# A minibinder for transcription factor E from Thermoprotei

The binder covers a mostly helical surface of transcription factor E from Thermoprotei, where leucines and other nonpolar side chains lie among charged ones and a loop runs along one edge. The 76-residue minibinder meets it mainly through two helices. All structures and outcomes here come from computation, and no affinity has been measured.

Target sequence: MSALTTVEKALLLELTEAICGIKAREAMKIIILKGEATDEEIAKEVGLQVNEVRTLLHKLFDARLLKYRRVRDEKIGWYTYYWRVTDESIEDVLRERKERVISRLKARLEYEKSNTFYICINRDIPRLTFDEAFNNMFRCPVCGSILEPYDNKEIIALLEELIHKLEKL

Starting binder: NDEEEKEFQKLAKKFKEVIDPDKPPNDDDDSKSGGKEADDYRELAKELKIVIRVLMRLARARRRERDREREREREQ

The predicted pose of the binder on its target:
Amino acid sequence: MSALTTVEKALLLELTEAICGIKAREAMKIIILKGEATDEEIAKEVGLQVNEVRTLLHKLFDARLLKYRRVRDEKIGWYTYYWRVTDESIEDVLRERKERVISRLKARLEYEKSNTFYICINRDIPRLTFDEAFNNMFRCPVCGSILEPYDNKEIIALLEELIHKLEKL
Amino acid sequence: NDEEEKEFQKLAKKFKEVIDPDKPPNDDDDSKSGGKEADDYRELAKELKIVIRVLMRLARARRRERDREREREREQ
């Protein structure tokens, strides 16, 4: 059994709360303390219904923060799930999420750079690309006003700065 | 440092404002619309805040660990 350092525990709890909320953080604390726990044990200590806890635990499993083992209950013939902290590096899980965010920011940046946008002065509709504006003969389909160019330079500068700062982390 | 983190969080807040306030939401409509793209960017803004906060905490924790290692070496 690998012991989590103080830093690793803090990172796991912070990531858990950020993804799934304060009750999920409380559930994670119980799992860290006990080594492993069932949904019923967690529900009793957190003060939630078992169904609510199951939802939180599966969300944390999908986020790769938890794993489980299952044991067939000899008395009732059903499986009991014992939840524990993932064997994966929490730092690696965080790095993968960071890389996904950077990738999506870069995709949005490319979208902003590769398009020209137009707006209705009355803000009746979302901004349109050039092709969308052309299909509307450069008029707002709600009010008929002539569409005006939208300057997205500040959005582009913001995206570039965010990407740069994230890559330095 | 605290100034770098504050600046970073300010940028993340500005990003969220840019994505949400300039685009009218159409999430109440059951018909297919452009709302899927807006939802994707709202999710991205949420992920950005998560990643920034947790990464900055990790960087500070690693600095504290290095400082403790230096102190142990001096005490030997």

Each variant is built on and compared with the template, the best design so far. Mutations always refer to the binder.

## The target's long helices

Problem: What do F8M and E43W do to the starting design?

Solution: Predicted binding is essentially unchanged. In helix 1, Met8 keeps the target's Lys165 and Leu166 but loses Leu162 and Leu169. In helix 2, Trp43 lies against target Arg100 and Arg104, while binder Asp40 loses its backbone hydrogen bond to Arg104. Gains and losses may cancel.

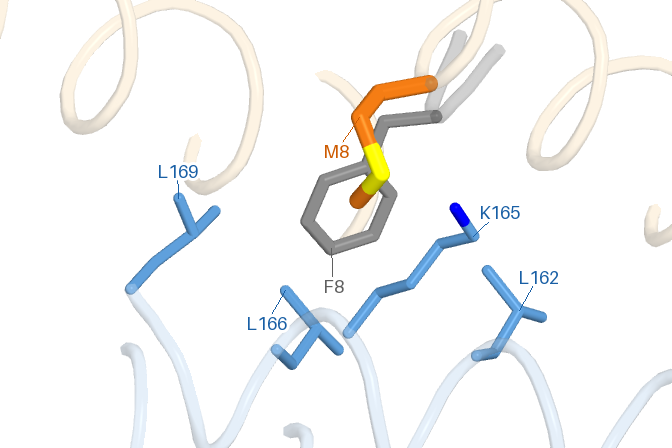
F8M beside target Leu162, Lys165, Leu166 and Leu169, with the old side chain gray, the new one orange and target residues blue. These views use one predicted model apiece and draw its polar contacts as dashes; the description keeps to bonds found in a majority of the models.

Problem: How do P24K, D30P and L44F fare?

Solution: The modelled interaction holds steady. Phe44 covers the same target residues as leucine, Val101, Arg104 and Leu105, suggesting room for a ring, although nearby binder residues lose contacts. In the binder's loop, Lys24 gives up proline's contact with target Ile125 and Pro126, and position 30 remains unengaged.

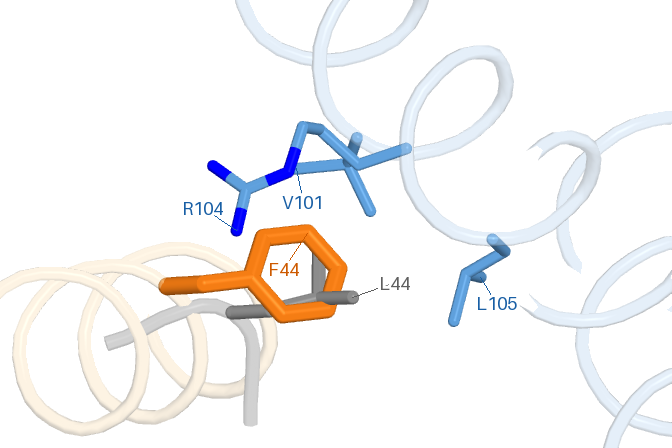
L44F with target Val101, Arg104 and Leu105.

Problem: What follows from L11I and I52M?

Solution: Predicted binding stays about level. The binder's Ile11 retains target Glu161, Leu162 and Lys165 but misses Leu158, while Met52 settles against target Leu166, which isoleucine only grazed. Both mutations preserve nonpolar character, which probably suits this leucine-rich helix.

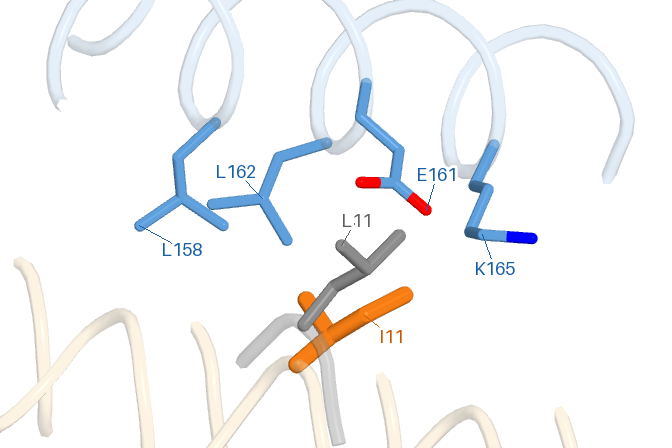
L11I with target Leu158, Glu161, Leu162 and Lys165.

## The target's acidic flank

Problem: What is the effect of I19T, E37H and R62E?

Solution: There is no clear change in predicted binding. Reversing the charge at binder position 62 removes a salt bridge to target Glu91, while His37 gains contact with target Tyr111. Thr19, like isoleucine, merely brushes target Arg108. The bridge appears dispensable in this combination.

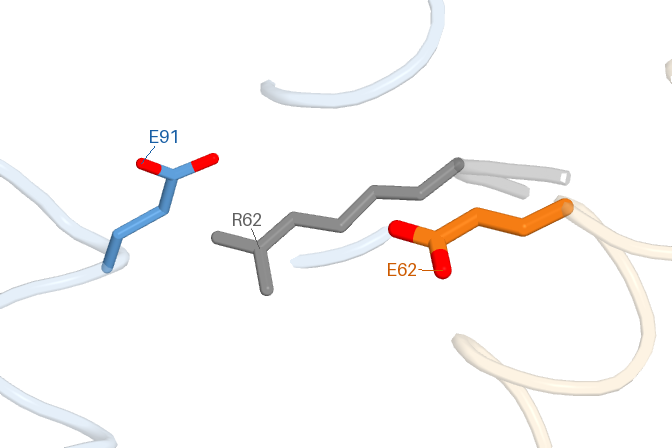
R62E with target Glu91.

Problem: How does a variant with P24A, Y41L and R53I compare?

Solution: The modelled interaction is about as strong as before. Ile53 loses arginine's salt bridge to target Glu14, and Ala24 leaves the target's loop. Leu41 takes over tyrosine's contact with target Arg108, and binder Phe15 picks up target Leu158. The lost contacts may contribute little.

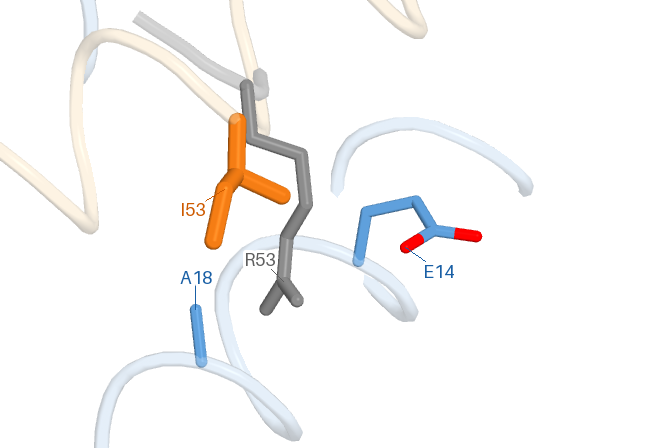
R53I with target Glu14 and Ala18.

Problem: What happens with F8I, R57F and L58K?

Solution: Predicted binding is improved, and this variant becomes the template. In helix 2, Phe57 spreads across target Ala10, Leu11 and Glu14, where arginine met only Glu14. Lys58 loses target Leu11 but sets a positive charge beside target Glu91. Ile8 keeps target Lys165 and Leu169 while releasing Leu162 and Leu166. Elsewhere, binder Asp22 gains a salt bridge to target Arg127. Covering nonpolar surface with the ring plausibly helps, but no mutation is tested alone.

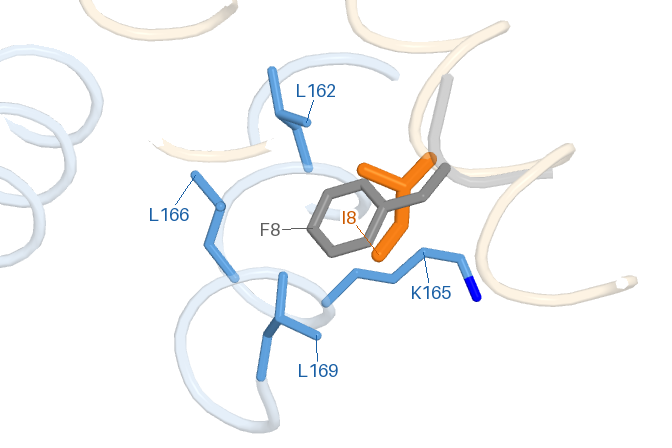
F8I with target Leu162, Lys165, Leu166 and Leu169.

## The target's loop and charged rim

Problem: What do E7D, D22N and E37D bring?

Solution: They leave predicted binding much the same. The shorter Asp7 loses a salt bridge to target Lys165 but also escapes the like charge of target Glu161. Neutral Asn22 loses target Pro126 and the bridge to Arg127, and Asp37 has no lasting contact. Such exposed charge pairs may be worth little.

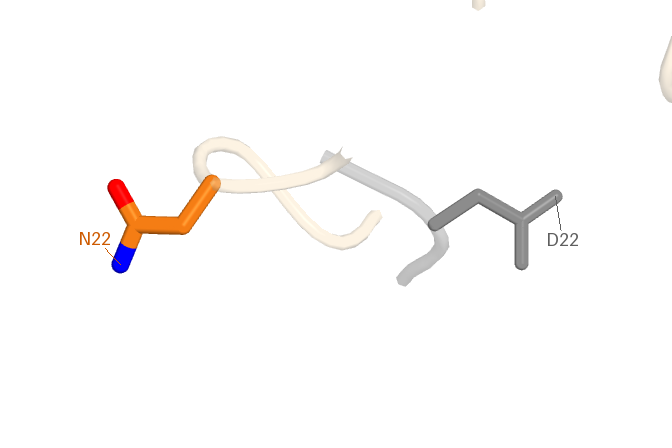
D22N, with the old binder laid onto the new pose and no target residue close enough to draw.

Problem: How does the template respond to P24M and E47H?

Solution: Its modelled interaction hardly shifts. Met24 reaches target Asp124 and Ile125, whereas His47 gives up glutamate's salt bridge to target Arg97. Hydrogen bonds also trade places: binder Tyr41 gains one to target Arg108, and binder Asp40 loses its own to target Arg104.

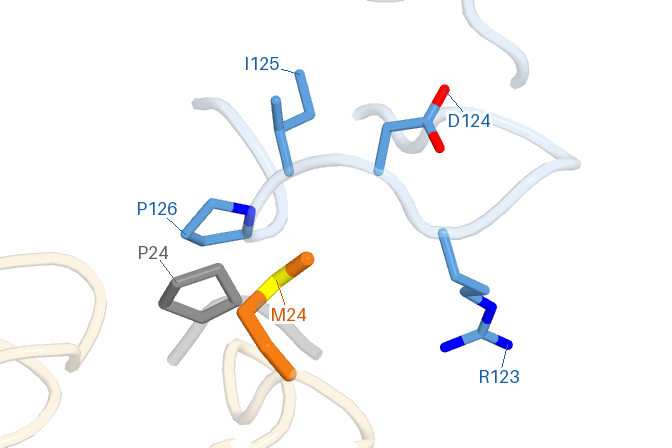
P24M with target Arg123, Asp124, Ile125 and Pro126.

Problem: What comes of K14R, K23F and K58F?

Solution: Predicted binding is about unchanged. Arg14 adds a salt bridge to target Glu154, and Phe58 extends from target Glu91 onto Val7 and Leu11. Phe23 finds no partner. Binder Ile19 and Pro21 lose contacts with target Arg108 and Arg127, respectively, perhaps offsetting the gains.

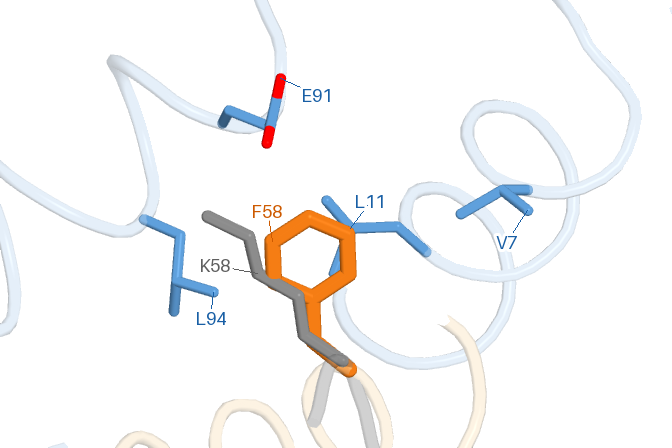
K58F with target Val7, Leu11, Glu91 and Leu94.

Problem: Where do E47Q and E65R leave the design?

Solution: Predicted affinity remains similar. Gln47 replaces the salt bridge to target Arg97 with a hydrogen bond, so charge seems optional here. Arg65, like glutamate, only skims target Val7. Binder Asp22 loses its bridge to target Arg127, and binder Phe57 slips off target Leu11.

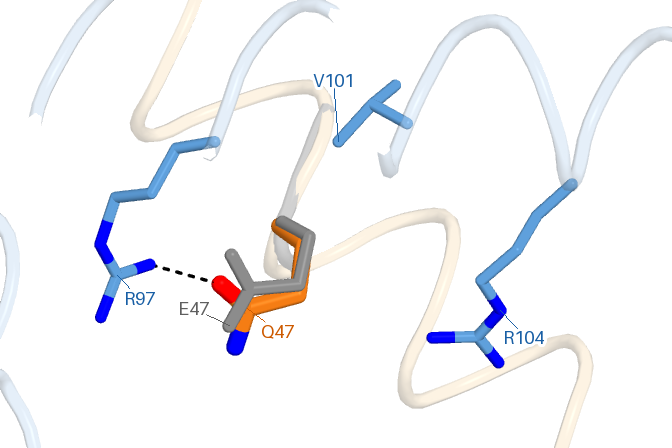
E47Q with target Arg97, Val101 and Arg104.

Problem: What results from P21D and D40Q?

Solution: The modelled interaction gets stronger, and both mutations enter the template. Asp21 loses proline's contact with target Arg127 and only grazes Pro126, while Gln40 keeps the backbone hydrogen bond to target Arg104. These contacts do not explain the gain. Nearby shifts may contribute: binder Val18 regains target Ile155, and binder Asp22 forms a salt bridge with target Arg108. However, Asp22 also nears the like-charged target Glu112, and binder Ile19 loses its backbone hydrogen bond to Arg108.

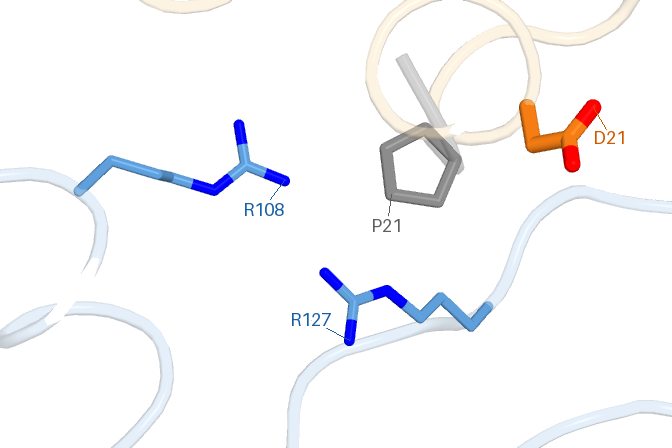
P21D with target Arg108 and Arg127.

## The margins of the interface

Problem: What do N26K and L55F change?

Solution: Predicted binding barely moves. Phe55 meets the same target residues as leucine, Leu94, Lys98 and Leu169, so the extra bulk seems to fit without adding much. Binder loop position 26 makes no stable contact with either side chain.

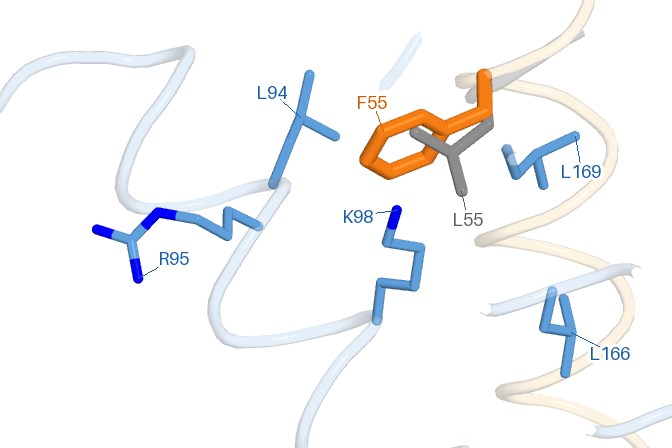
L55F with target Leu94, Arg95, Lys98, Leu166 and Leu169.

Problem: How do D22L, E37R and A61I perform together?

Solution: The modelled interaction stays comparable. Leu22 exchanges salt bridges for packing against target Arg127, Tyr150 and Ile155. Arg37 hydrogen-bonds to target Tyr111 and pairs with Glu132, and Ile61 reaches target Val7. Meanwhile, binder Leu11 and Phe15 lose target Leu158 and Leu105, respectively, so the rim may gain at the core's expense.

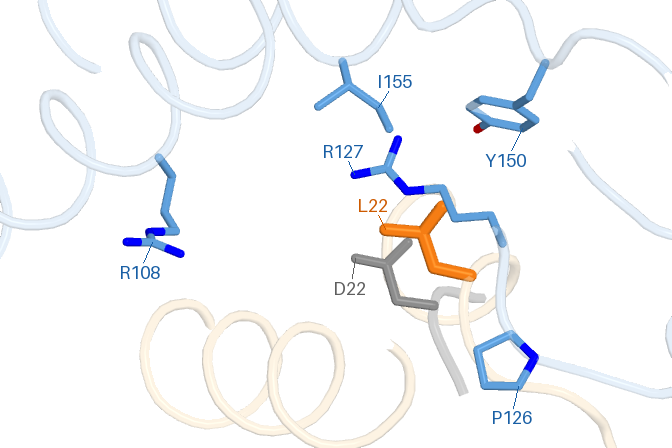
D22L with target Arg108, Pro126, Arg127, Tyr150 and Ile155.

Problem: What is the outcome of I19M, P24K and Q40S?

Solution: Predicted binding is effectively unchanged. Met19 rests against target Arg108 and Lys24 against target Pro126, both only lightly touched before. Ser40 keeps the backbone hydrogen bond to target Arg104 and adds another hydrogen bond to it. These additions may be too exposed to matter.

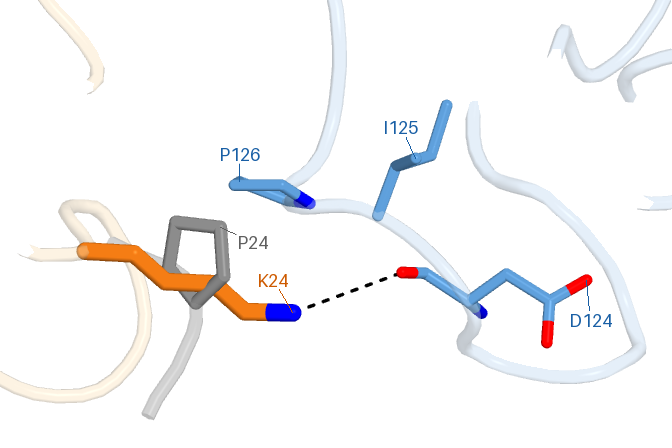
P24K with target Asp124, Ile125 and Pro126.

Problem: What if P24K comes with K14R and R62L?

Solution: No real difference appears in predicted binding. Lys24 again meets target Pro126, and Arg14 preserves lysine's contact with target Leu158. Binder position 62 has no persistent contact before or after, consistent with a largely unaltered interface.

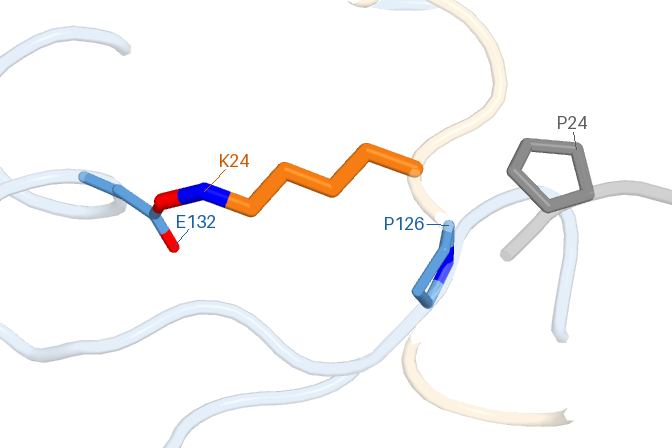
P24K with target Pro126 and Glu132, the old binder laid onto the new pose.

## The binder's two helical faces

Problem: What do Y41V, F57I and K58H do?

Solution: Predicted binding is reduced, so the template stays. Ile57 keeps target Glu14 but loses Ala10 and Leu11, and the short Val41 scarcely reaches target Arg108. His58 trades the salt bridge to target Glu91 for a hydrogen bond and touches target Leu11 and Leu94. Binder Leu11 and Phe15 also lose contacts. Removing both aromatic rings may be costly, though the mutations cannot be separated.

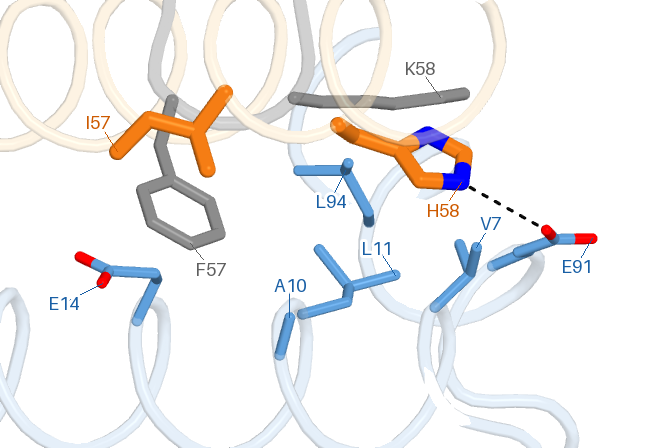
K58H and F57I with target Val7, Ala10, Leu11, Glu14, Glu91 and Leu94.

Problem: What is the effect of F15L and L44A?

Solution: The modelled interaction gets weaker, and neither mutation is kept. Ala44 loses leucine's hold on target Val101, Arg104 and Leu105. Leu15 keeps target Leu159 but exchanges Leu105 and Leu162 for Ile155 and Leu158. Shrinking both side chains probably leaves the core underfilled around target Leu105.

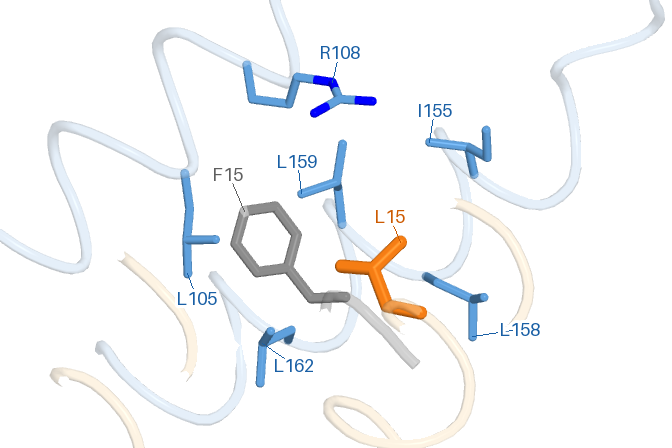
F15L with target Leu105, Arg108, Ile155, Leu158, Leu159 and Leu162.

## What the target wants from a binder

The best design carries F8I, P21D, D40Q, R57F and L58K. Its predicted binding is improved over the start, and its interface is modelled with confidence.

Final binder: NDEEEKEIQKLAKKFKEVIDDDKPPNDDDDSKSGGKEADQYRELAKELKIVIRVLMFKARARRRERDREREREREQ

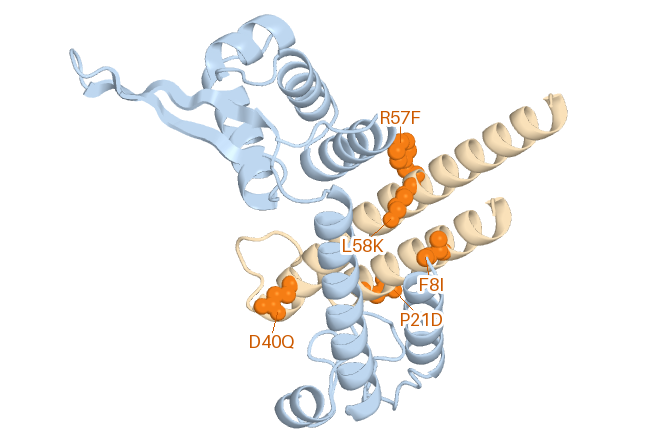
The final complex, with the target pale blue, the binder pale orange and side chains that differ from the start as orange spheres.

The predictions favor a well-filled nonpolar core. Binder Ile8, Leu11, Phe15, Leu44 and Leu48 cover target Val101, Leu105 and the leucines of the C-terminal helix. Binder Val51, Val54 and Leu55 extend this face toward target Leu15, Leu94 and Lys98, and Phe57 covers target Ala10 and Leu11. Positions 44 and 55 accept leucine or phenylalanine, while 48, 51 and 54 are never varied.

At the rim, binder Asp22, Glu47, Arg53 and Lys58 face opposite charges, yet each can be replaced in some variant without a clear predicted cost. Asp21 and Gln40 help as a pair in the models, for uncertain reasons.

The predictions argue against shrinking binder positions 15 and 44 together, and against removing the rings at 41 and 57 alongside K58H. Extra contacts at the edges bring little predicted benefit, so keeping the core covered comes first.